# Minibinder variants against a DUF2057 domain-containing protein

The target is a DUF2057 domain-containing protein.

Target sequence: MKLRVTLAALAAAGLCFGATAATFEAEQPYQIFLVNGEKTANTITKNIHKVTLNEGKNQLAIGYTNDYSNRSEVRVLNGEPVIIELDNVPADAELTIEYNKPLNYQLARQFLREQAAQLTVVDKRTGQPVDAELSTIPMPAGLDTAGGIQQHLKESRQAFNGRTEAAVAAAQEKFGDAVVDADAMEMLQHWWNAADADTRRAFQIWAIQQQ

Starting binder: MNWEEVFTKEEIMEAYREYLGNERKFYRFLAIVARARIEKGGFKANREDAEKMAESLKRFAKRIIEEVLEEEQ

Here is the predicted structure of the unmutated complex.
Amino acid sequence: MKLRVTLAALAAAGLCFGATAATFEAEQPYQIFLVNGEKTANTITKNIHKVTLNEGKNQLAIGYTNDYSNRSEVRVLNGEPVIIELDNVPADAELTIEYNKPLNYQLARQFLREQAAQLTVVDKRTGQPVDAELSTIPMPAGLDTAGGIQQHLKESRQAFNGRTEAAVAAAQEKFGDAVVDADAMEMLQHWWNAADADTRRAFQIWAIQQQ
Amino acid sequence: MNWEEVFTKEEIMEAYREYLGNERKFYRFLAIVARARIEKGGFKANREDAEKMAESLKRFAKRIIEEVLEEEQ
């Protein structure tokens, strides 16, 4: 008996591959330092202006850098990093930022003092604003701007915890309002799901003995 | 100027290898990055001082490149 592996099964699976991922784009003079807690750039020579987002919750860190030099002076402005919190990104959203681009050095300095209040996140497909929470953080010290942003977010308890928050929410539904260490819970669940049956059994025996 | 506070050796060598064969683009790139990094709110200087800074950075970068390449021998 010869079994035909039909292309029809692959064609049905292929319909799922036609969906586009959600994206976020920030044109110069902005660049994207982080997406969901991870650095976007892998080399010093590359600034990243477009990233893929997850459906649902996302966090971005962006920064403004622009050259306002003239014949007599070299002038470069750096804005404080902007943290963008997005709660409900649709799976195929095409997000960008909109703002009144400052025309010169003095207007840019003024803009950067209040930049979080002057940026709007927009879906390019609809032209409509998207709900977003924007804030600035102090310019990080040191050589690694993206790493400094990561550290600041962690120290201020703003670090992105998308998987961890889902795990905590699920635990709260099951166990009530008990306080849960979100990072530890995520790690425990991750390794439990990855473990084989023998390892899960050994862990359960060990866990009983710790009580 | 303490260029070790602005660039790592790894960053210098990464940029050097990226612009291999185009020394002018390499030093111009480093100067651009330095202007973004050396002051938190941004860099501002007259043209003469900006050129002095760029020459100081060039000397630093040359030293780093020579040190790394000699260590690889």

All structures and outcomes here are computed predictions, not experimental measurements.

## Trial 1: F43L

Binder Phe43, in the strand, rests against target Val74 and pairs its backbone with target Val76. F43L is far inferior by the score to the starting design, which remains the parent, or best design so far. No reliable complex is predicted. Leucine has the same backbone groups, so the pairing probably needs support from the aromatic ring.

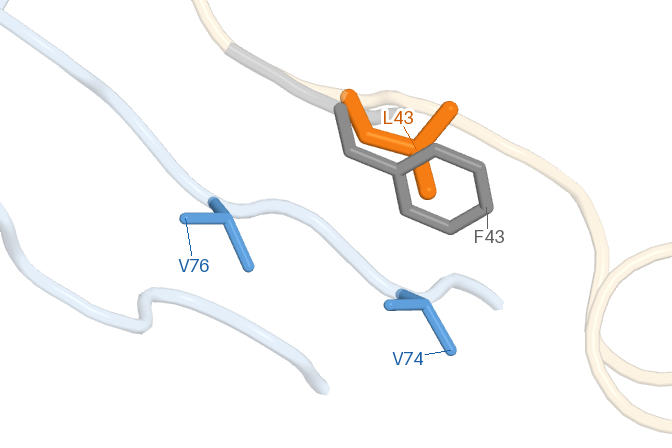
F43L beside target Val74 and Val76, with the old side chain gray, the new one orange and target residues blue. These views use one predicted model apiece and draw its polar contacts as dashes; the text goes by what most predictions agree on, which may be fewer bonds.

## Trial 2: E18H and K40Y

Binder Glu18, in the first helix, touches target Thr45, while the loop residue Lys40 touches target Met139. Together, E18H and K40Y are level with the parent and are not kept. Both new residues retain these partners, which may explain the tolerance. Binder Glu14 also gains a hydrogen bond to target Thr43, and binder Val33 reaches target Ile44.

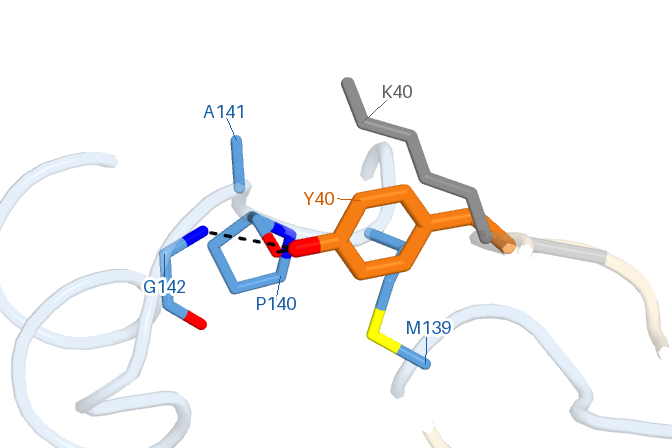
K40Y with target Met139, Pro140, Ala141 and Gly142.

## Trial 3: K44L

In the binder's strand, Lys44 lies against target Glu73 and Arg75. By the score, K44L is much inferior, and the binder cannot be placed with confidence. A long, positive side chain may suit the neighborhood of target Glu73 better than a branched hydrocarbon does.

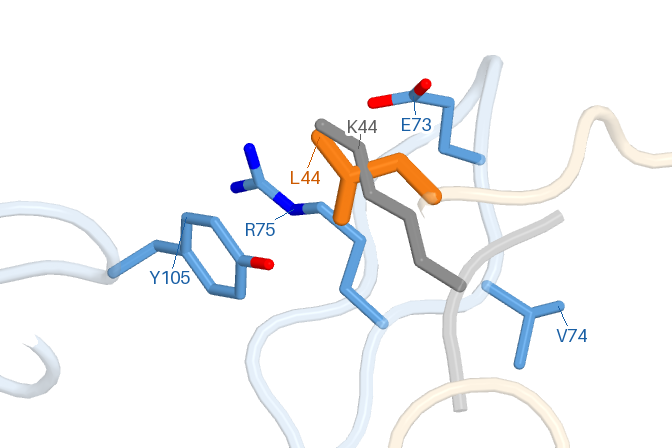
K44L laid onto the parent's pose, with target Glu73, Val74, Arg75 and Tyr105.

## Trial 4: G42M and K44M

The binder's loop residue Gly42 grazes target Val76, Leu77 and Asn78, and binder Lys44 contacts target Glu73 and Arg75. Methionine at both positions gives a far inferior variant with no dependable binding mode. Lost glycine flexibility or lost charge could be responsible, but the pair cannot be separated.

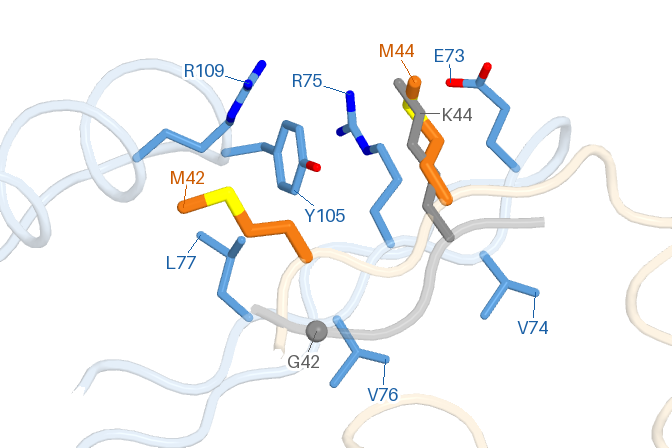
G42M and K44M with target residues including Glu73, Arg75, Val76 and Leu77.

## Trial 5: A36L

Ala36, in the binder's second helix, hydrogen-bonds through its backbone to target Asn78. A36L proves greatly inferior by the score. The modelled placement becomes uncertain, perhaps because leucine lacks room where the backbone approaches the target so closely.

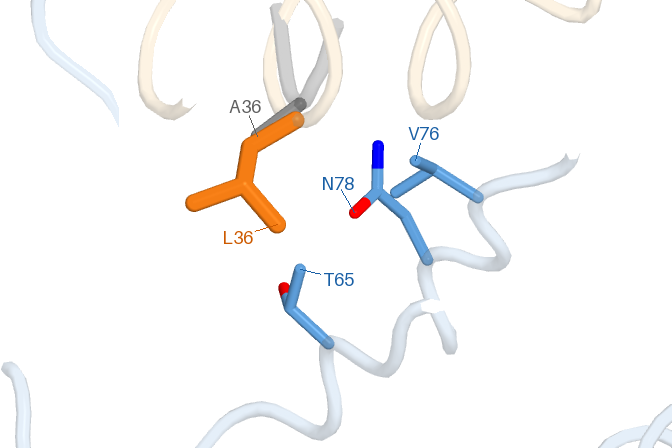
A36L laid onto the parent's pose, with target Thr65, Val76 and Asn78.

## Trial 6: I32F and N46S

Binder Ile32, in the second helix, has no consistent target contact, and strand residue Asn46 only brushes target Ser72 and Glu73. With I32F and N46S, the design is far superior by the score and becomes the parent. Phe32 packs against target Thr65 and Val76, while Ser46 stays as peripheral as the asparagine. The ring plausibly fills space between the helix and the target's strands, although neither mutation is tested alone.

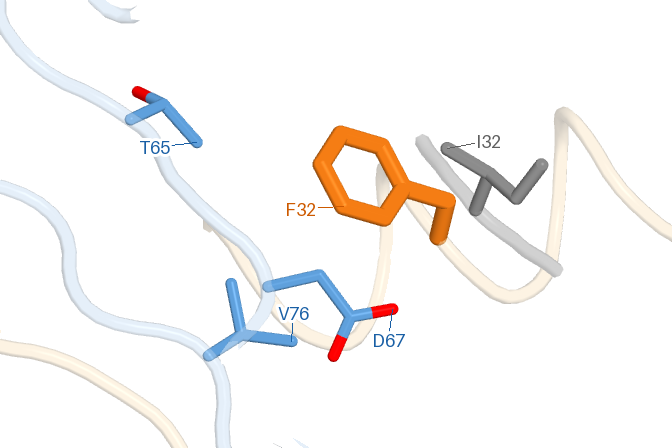
I32F with target Thr65, Asp67 and Val76.

## Trial 7: A36S

A36S adds a hydroxyl to binder Ala36, whose backbone bonds to target Asn78. The result is inferior to the parent. The hydrogen bond survives, so the cost may lie in serine's polarity or weaker helix preference. Taken with A36L, this suggests a site for a small, nonpolar residue.

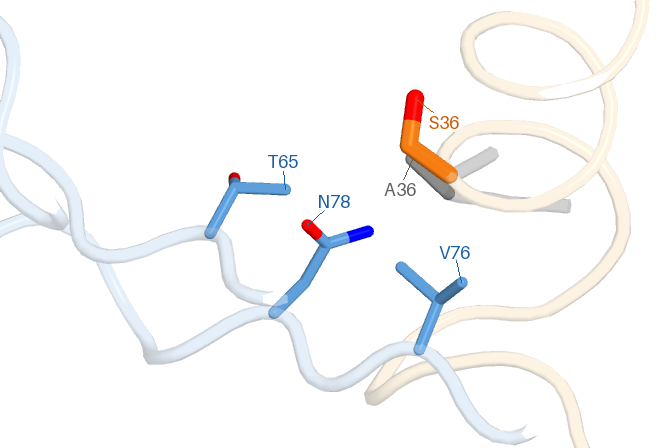
A36S with target Thr65, Val76 and Asn78.

## Trial 8: A45I

Ala45, in the binder's strand, pairs backbone to backbone with target Val74. The score rates A45I far inferior. The pairing persists, but binder Phe32 loses its packing against target Val76, as does binder Glu14 against target Ile44. The bulkier side chain probably shifts how the binder sits.

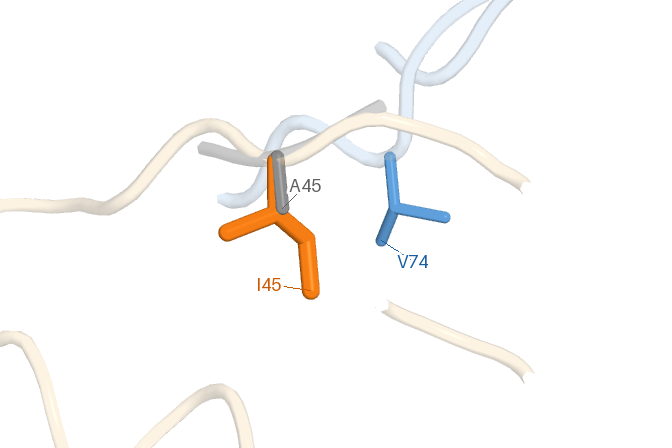
A45I with target Val74.

## Trial 9: F29S and R37V

In the binder's second helix, Phe29 covers target Ile44 and Thr45, while Arg37 lies against target Leu143 and hydrogen-bonds to its backbone. Combining F29S and R37V is much inferior by the score, and no trustworthy complex emerges. Each mutation removes a large contacting side chain, so either could account for the loss.

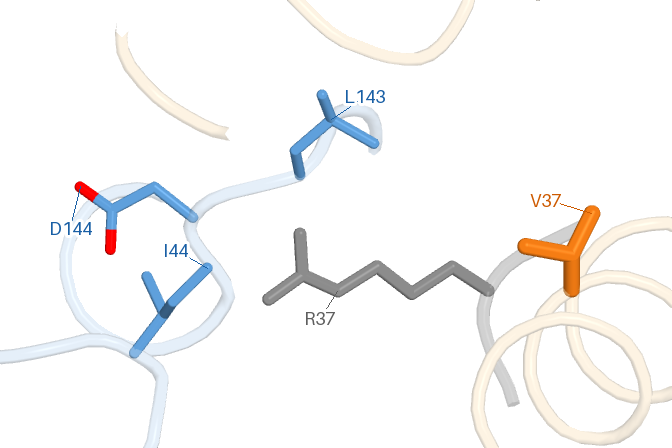
R37V laid onto the parent's pose, with target Ile44, Leu143 and Asp144.

## Trial 10: R37I

R37I changes only binder Arg37, which touches target Leu143 and bonds to its backbone. The variant is far inferior, with its position on the target unresolved. Isoleucine may lack the reach, polar tip or helix preference that arginine supplies.

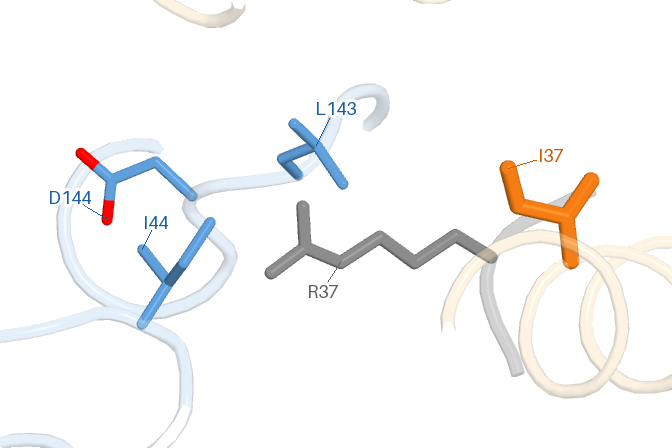
R37I with target Ile44, Leu143 and Asp144.

## Trial 11: R35Y

Binder Arg35, in the second helix, lies across target Val74 and Val76. R35Y is about equal by the score and is not carried forward. Tyrosine covers the same valines, though binder Glu14 stops packing against target Ile44. These valines seem to need nonpolar surface, which either an arginine stem or a ring provides.

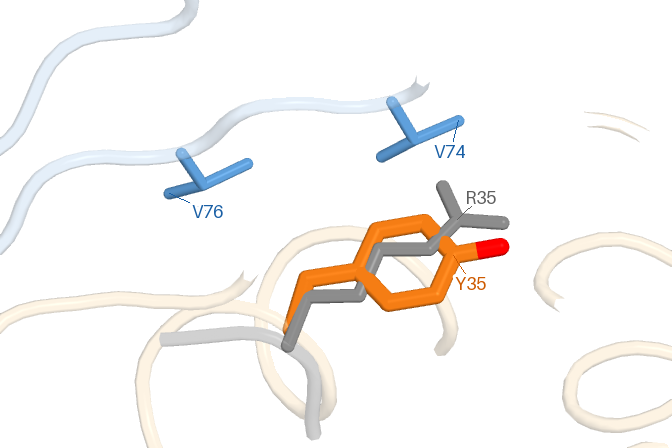
R35Y with target Val74 and Val76.

## Trial 12: Q73E

Gln73, the binder's C-terminal residue, makes no lasting contact with the target. Q73E is superior by the score and joins the parent. The glutamate also has no stable partner on the target, so contacts do not explain the gain. An effect of the added negative charge is possible.

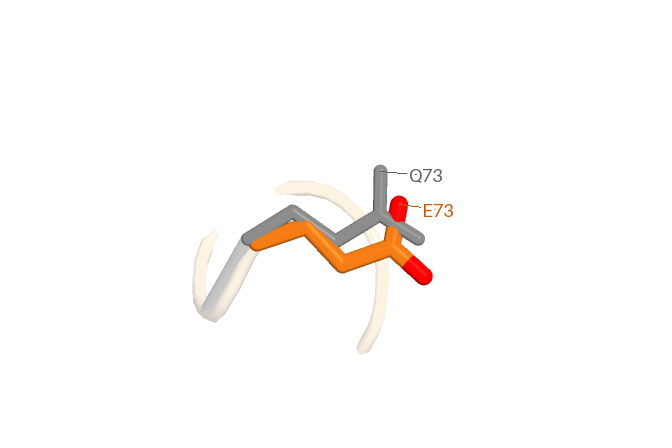
Q73E, with the old binder laid onto the new pose and no target residue close enough to draw.

## Trial 13: K40Q

In this parent, the binder's loop residue Lys40 rests on target Met139 and Ala141. K40Q comes out far inferior. Glutamine keeps no regular target contact, and binder Glu14 loses its hydrogen bonds to target Thr43 and Thr45 and its packing on the latter. Binder Phe7 gains contact with target Leu143. Since tyrosine retains the Met139 contact and is tolerated alongside E18H, reaching that methionine may matter more than charge.

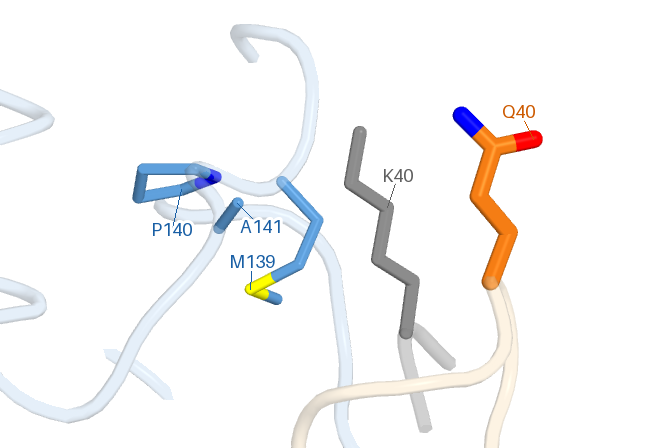
K40Q with target Met139, Pro140 and Ala141.

## Trial 14: E14N

From the binder's first helix, Glu14 hydrogen-bonds to target Thr43 and Thr45 and packs along both and the intervening Ile44. By the score, E14N is inferior by a wide margin. Asparagine, shorter and uncharged, appears unable to hold this loop. Binder Phe7, Glu11 and Phe29 all leave target Ile44. Instead, Phe7 meets target Leu143, while Glu11 touches target Gly142 and bonds to the Leu143 backbone, suggesting a drift toward this other loop.

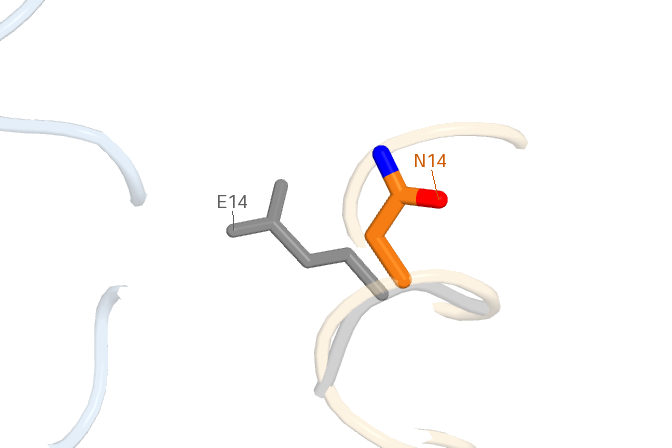
E14N, with the old binder laid onto the new pose and no target residue within drawing range.

## Trial 15: R37V

Binder Arg37 only skims target Ile44 and Leu143 in the current parent. R37V on its own is far inferior by the score and yields no convincing complex. Such light contacts do not explain so large a loss. Valine's poor fit to a helix may contribute.

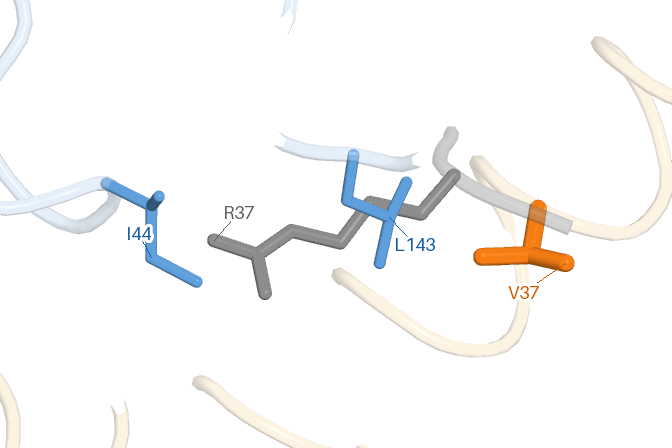
R37V with target Ile44 and Leu143.

## Trial 16: E39G

Glu39, in the loop before the binder's strand, makes marginal contact with target Asn78. E39G is superior by the score, and this variant becomes the parent. The Gly39 backbone now hydrogen-bonds to target Asn78. Glycine's conformational freedom probably lets the loop turn toward that partner.

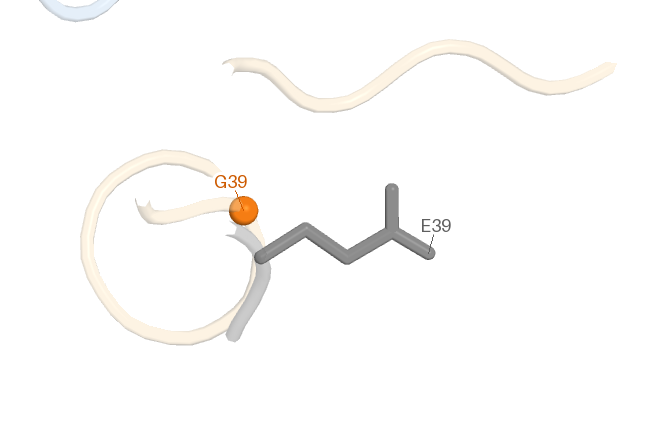
E39G, with no target residue near enough to draw.

## Trial 17: E5P

Glu5, in a loop near the binder's N-terminus, lightly touches target Leu143. E5P ranks as inferior to the parent. Proline's contact is equally faint. Binder Val6 gains target Leu143 and binder Ala15 gains target Ile44, but binder Glu14 loses its packing on target Ile44 and Thr45 and its hydrogen bond to Thr45. A stiffer backbone may reposition the first helix.

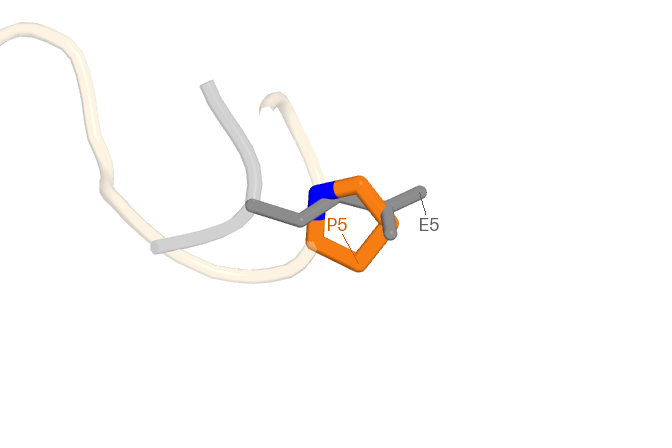
E5P, with no target residue close enough to show.

## Trial 18: R37W

R37W puts a large aromatic group in place of binder Arg37, which sits at the fringe of target Ile44 and Leu143. The variant is greatly inferior by the score and has no reliably predicted placement. Contacts again offer little explanation. Because valine, isoleucine and tryptophan all fare poorly, arginine's charge or flexibility seems more important than bulk.

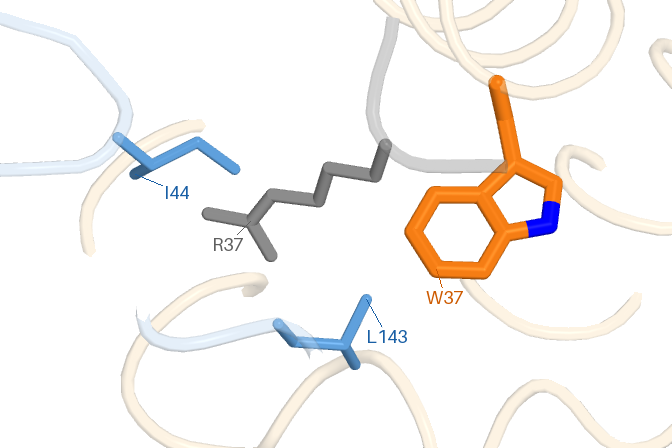
R37W laid onto the parent's pose, with target Ile44 and Leu143.

## What the target wants from a binder

The best design is that of trial 16, which carries I32F, E39G, N46S and Q73E and is far superior to the start by the score.

Final sequence: MNWEEVFTKEEIMEAYREYLGNERKFYRFLAFVARARIGKGGFKASREDAEKMAESLKRFAKRIIEEVLEEEE

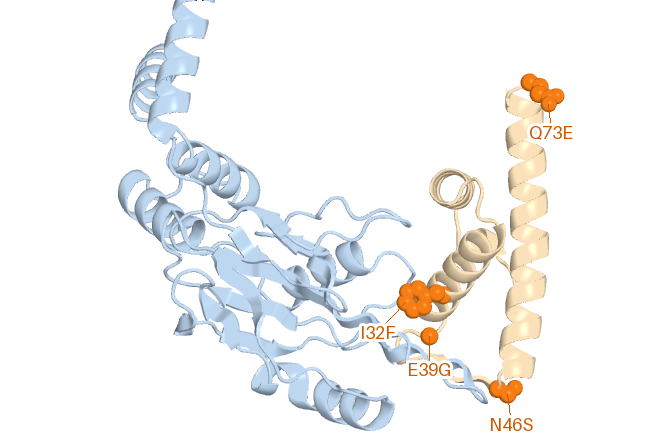
The final complex, with the target pale blue, the binder pale orange and side chains that differ from the start as orange spheres.

The predictions favor a binder strand that pairs with target Val74 and Val76, with an aromatic Phe43, a long, charged Lys44 and a small Ala45. Beside it, they favor Phe32, introduced together with Ser46 and ending up against target Asp67 and Val76, and they accept arginine or tyrosine at binder position 35. The small binder residues Ala36 and Gly39 offer their backbones to target Asn78.

At the target's loops, the favored arrangement has binder Glu14 hydrogen-bonded to target Thr43 and Thr45, binder Phe29 over target Ile44, and a side chain at binder position 40 that reaches target Met139. Binder Arg37 and Glu73 are also preferred, for reasons the contacts leave open.

Predicted binding suffers when the binder carries added bulk at 36 or 45, serine at 36, hydrophobic replacements at 37 or 44, leucine at 43, shorter amides at 14 or 40, or proline at 5.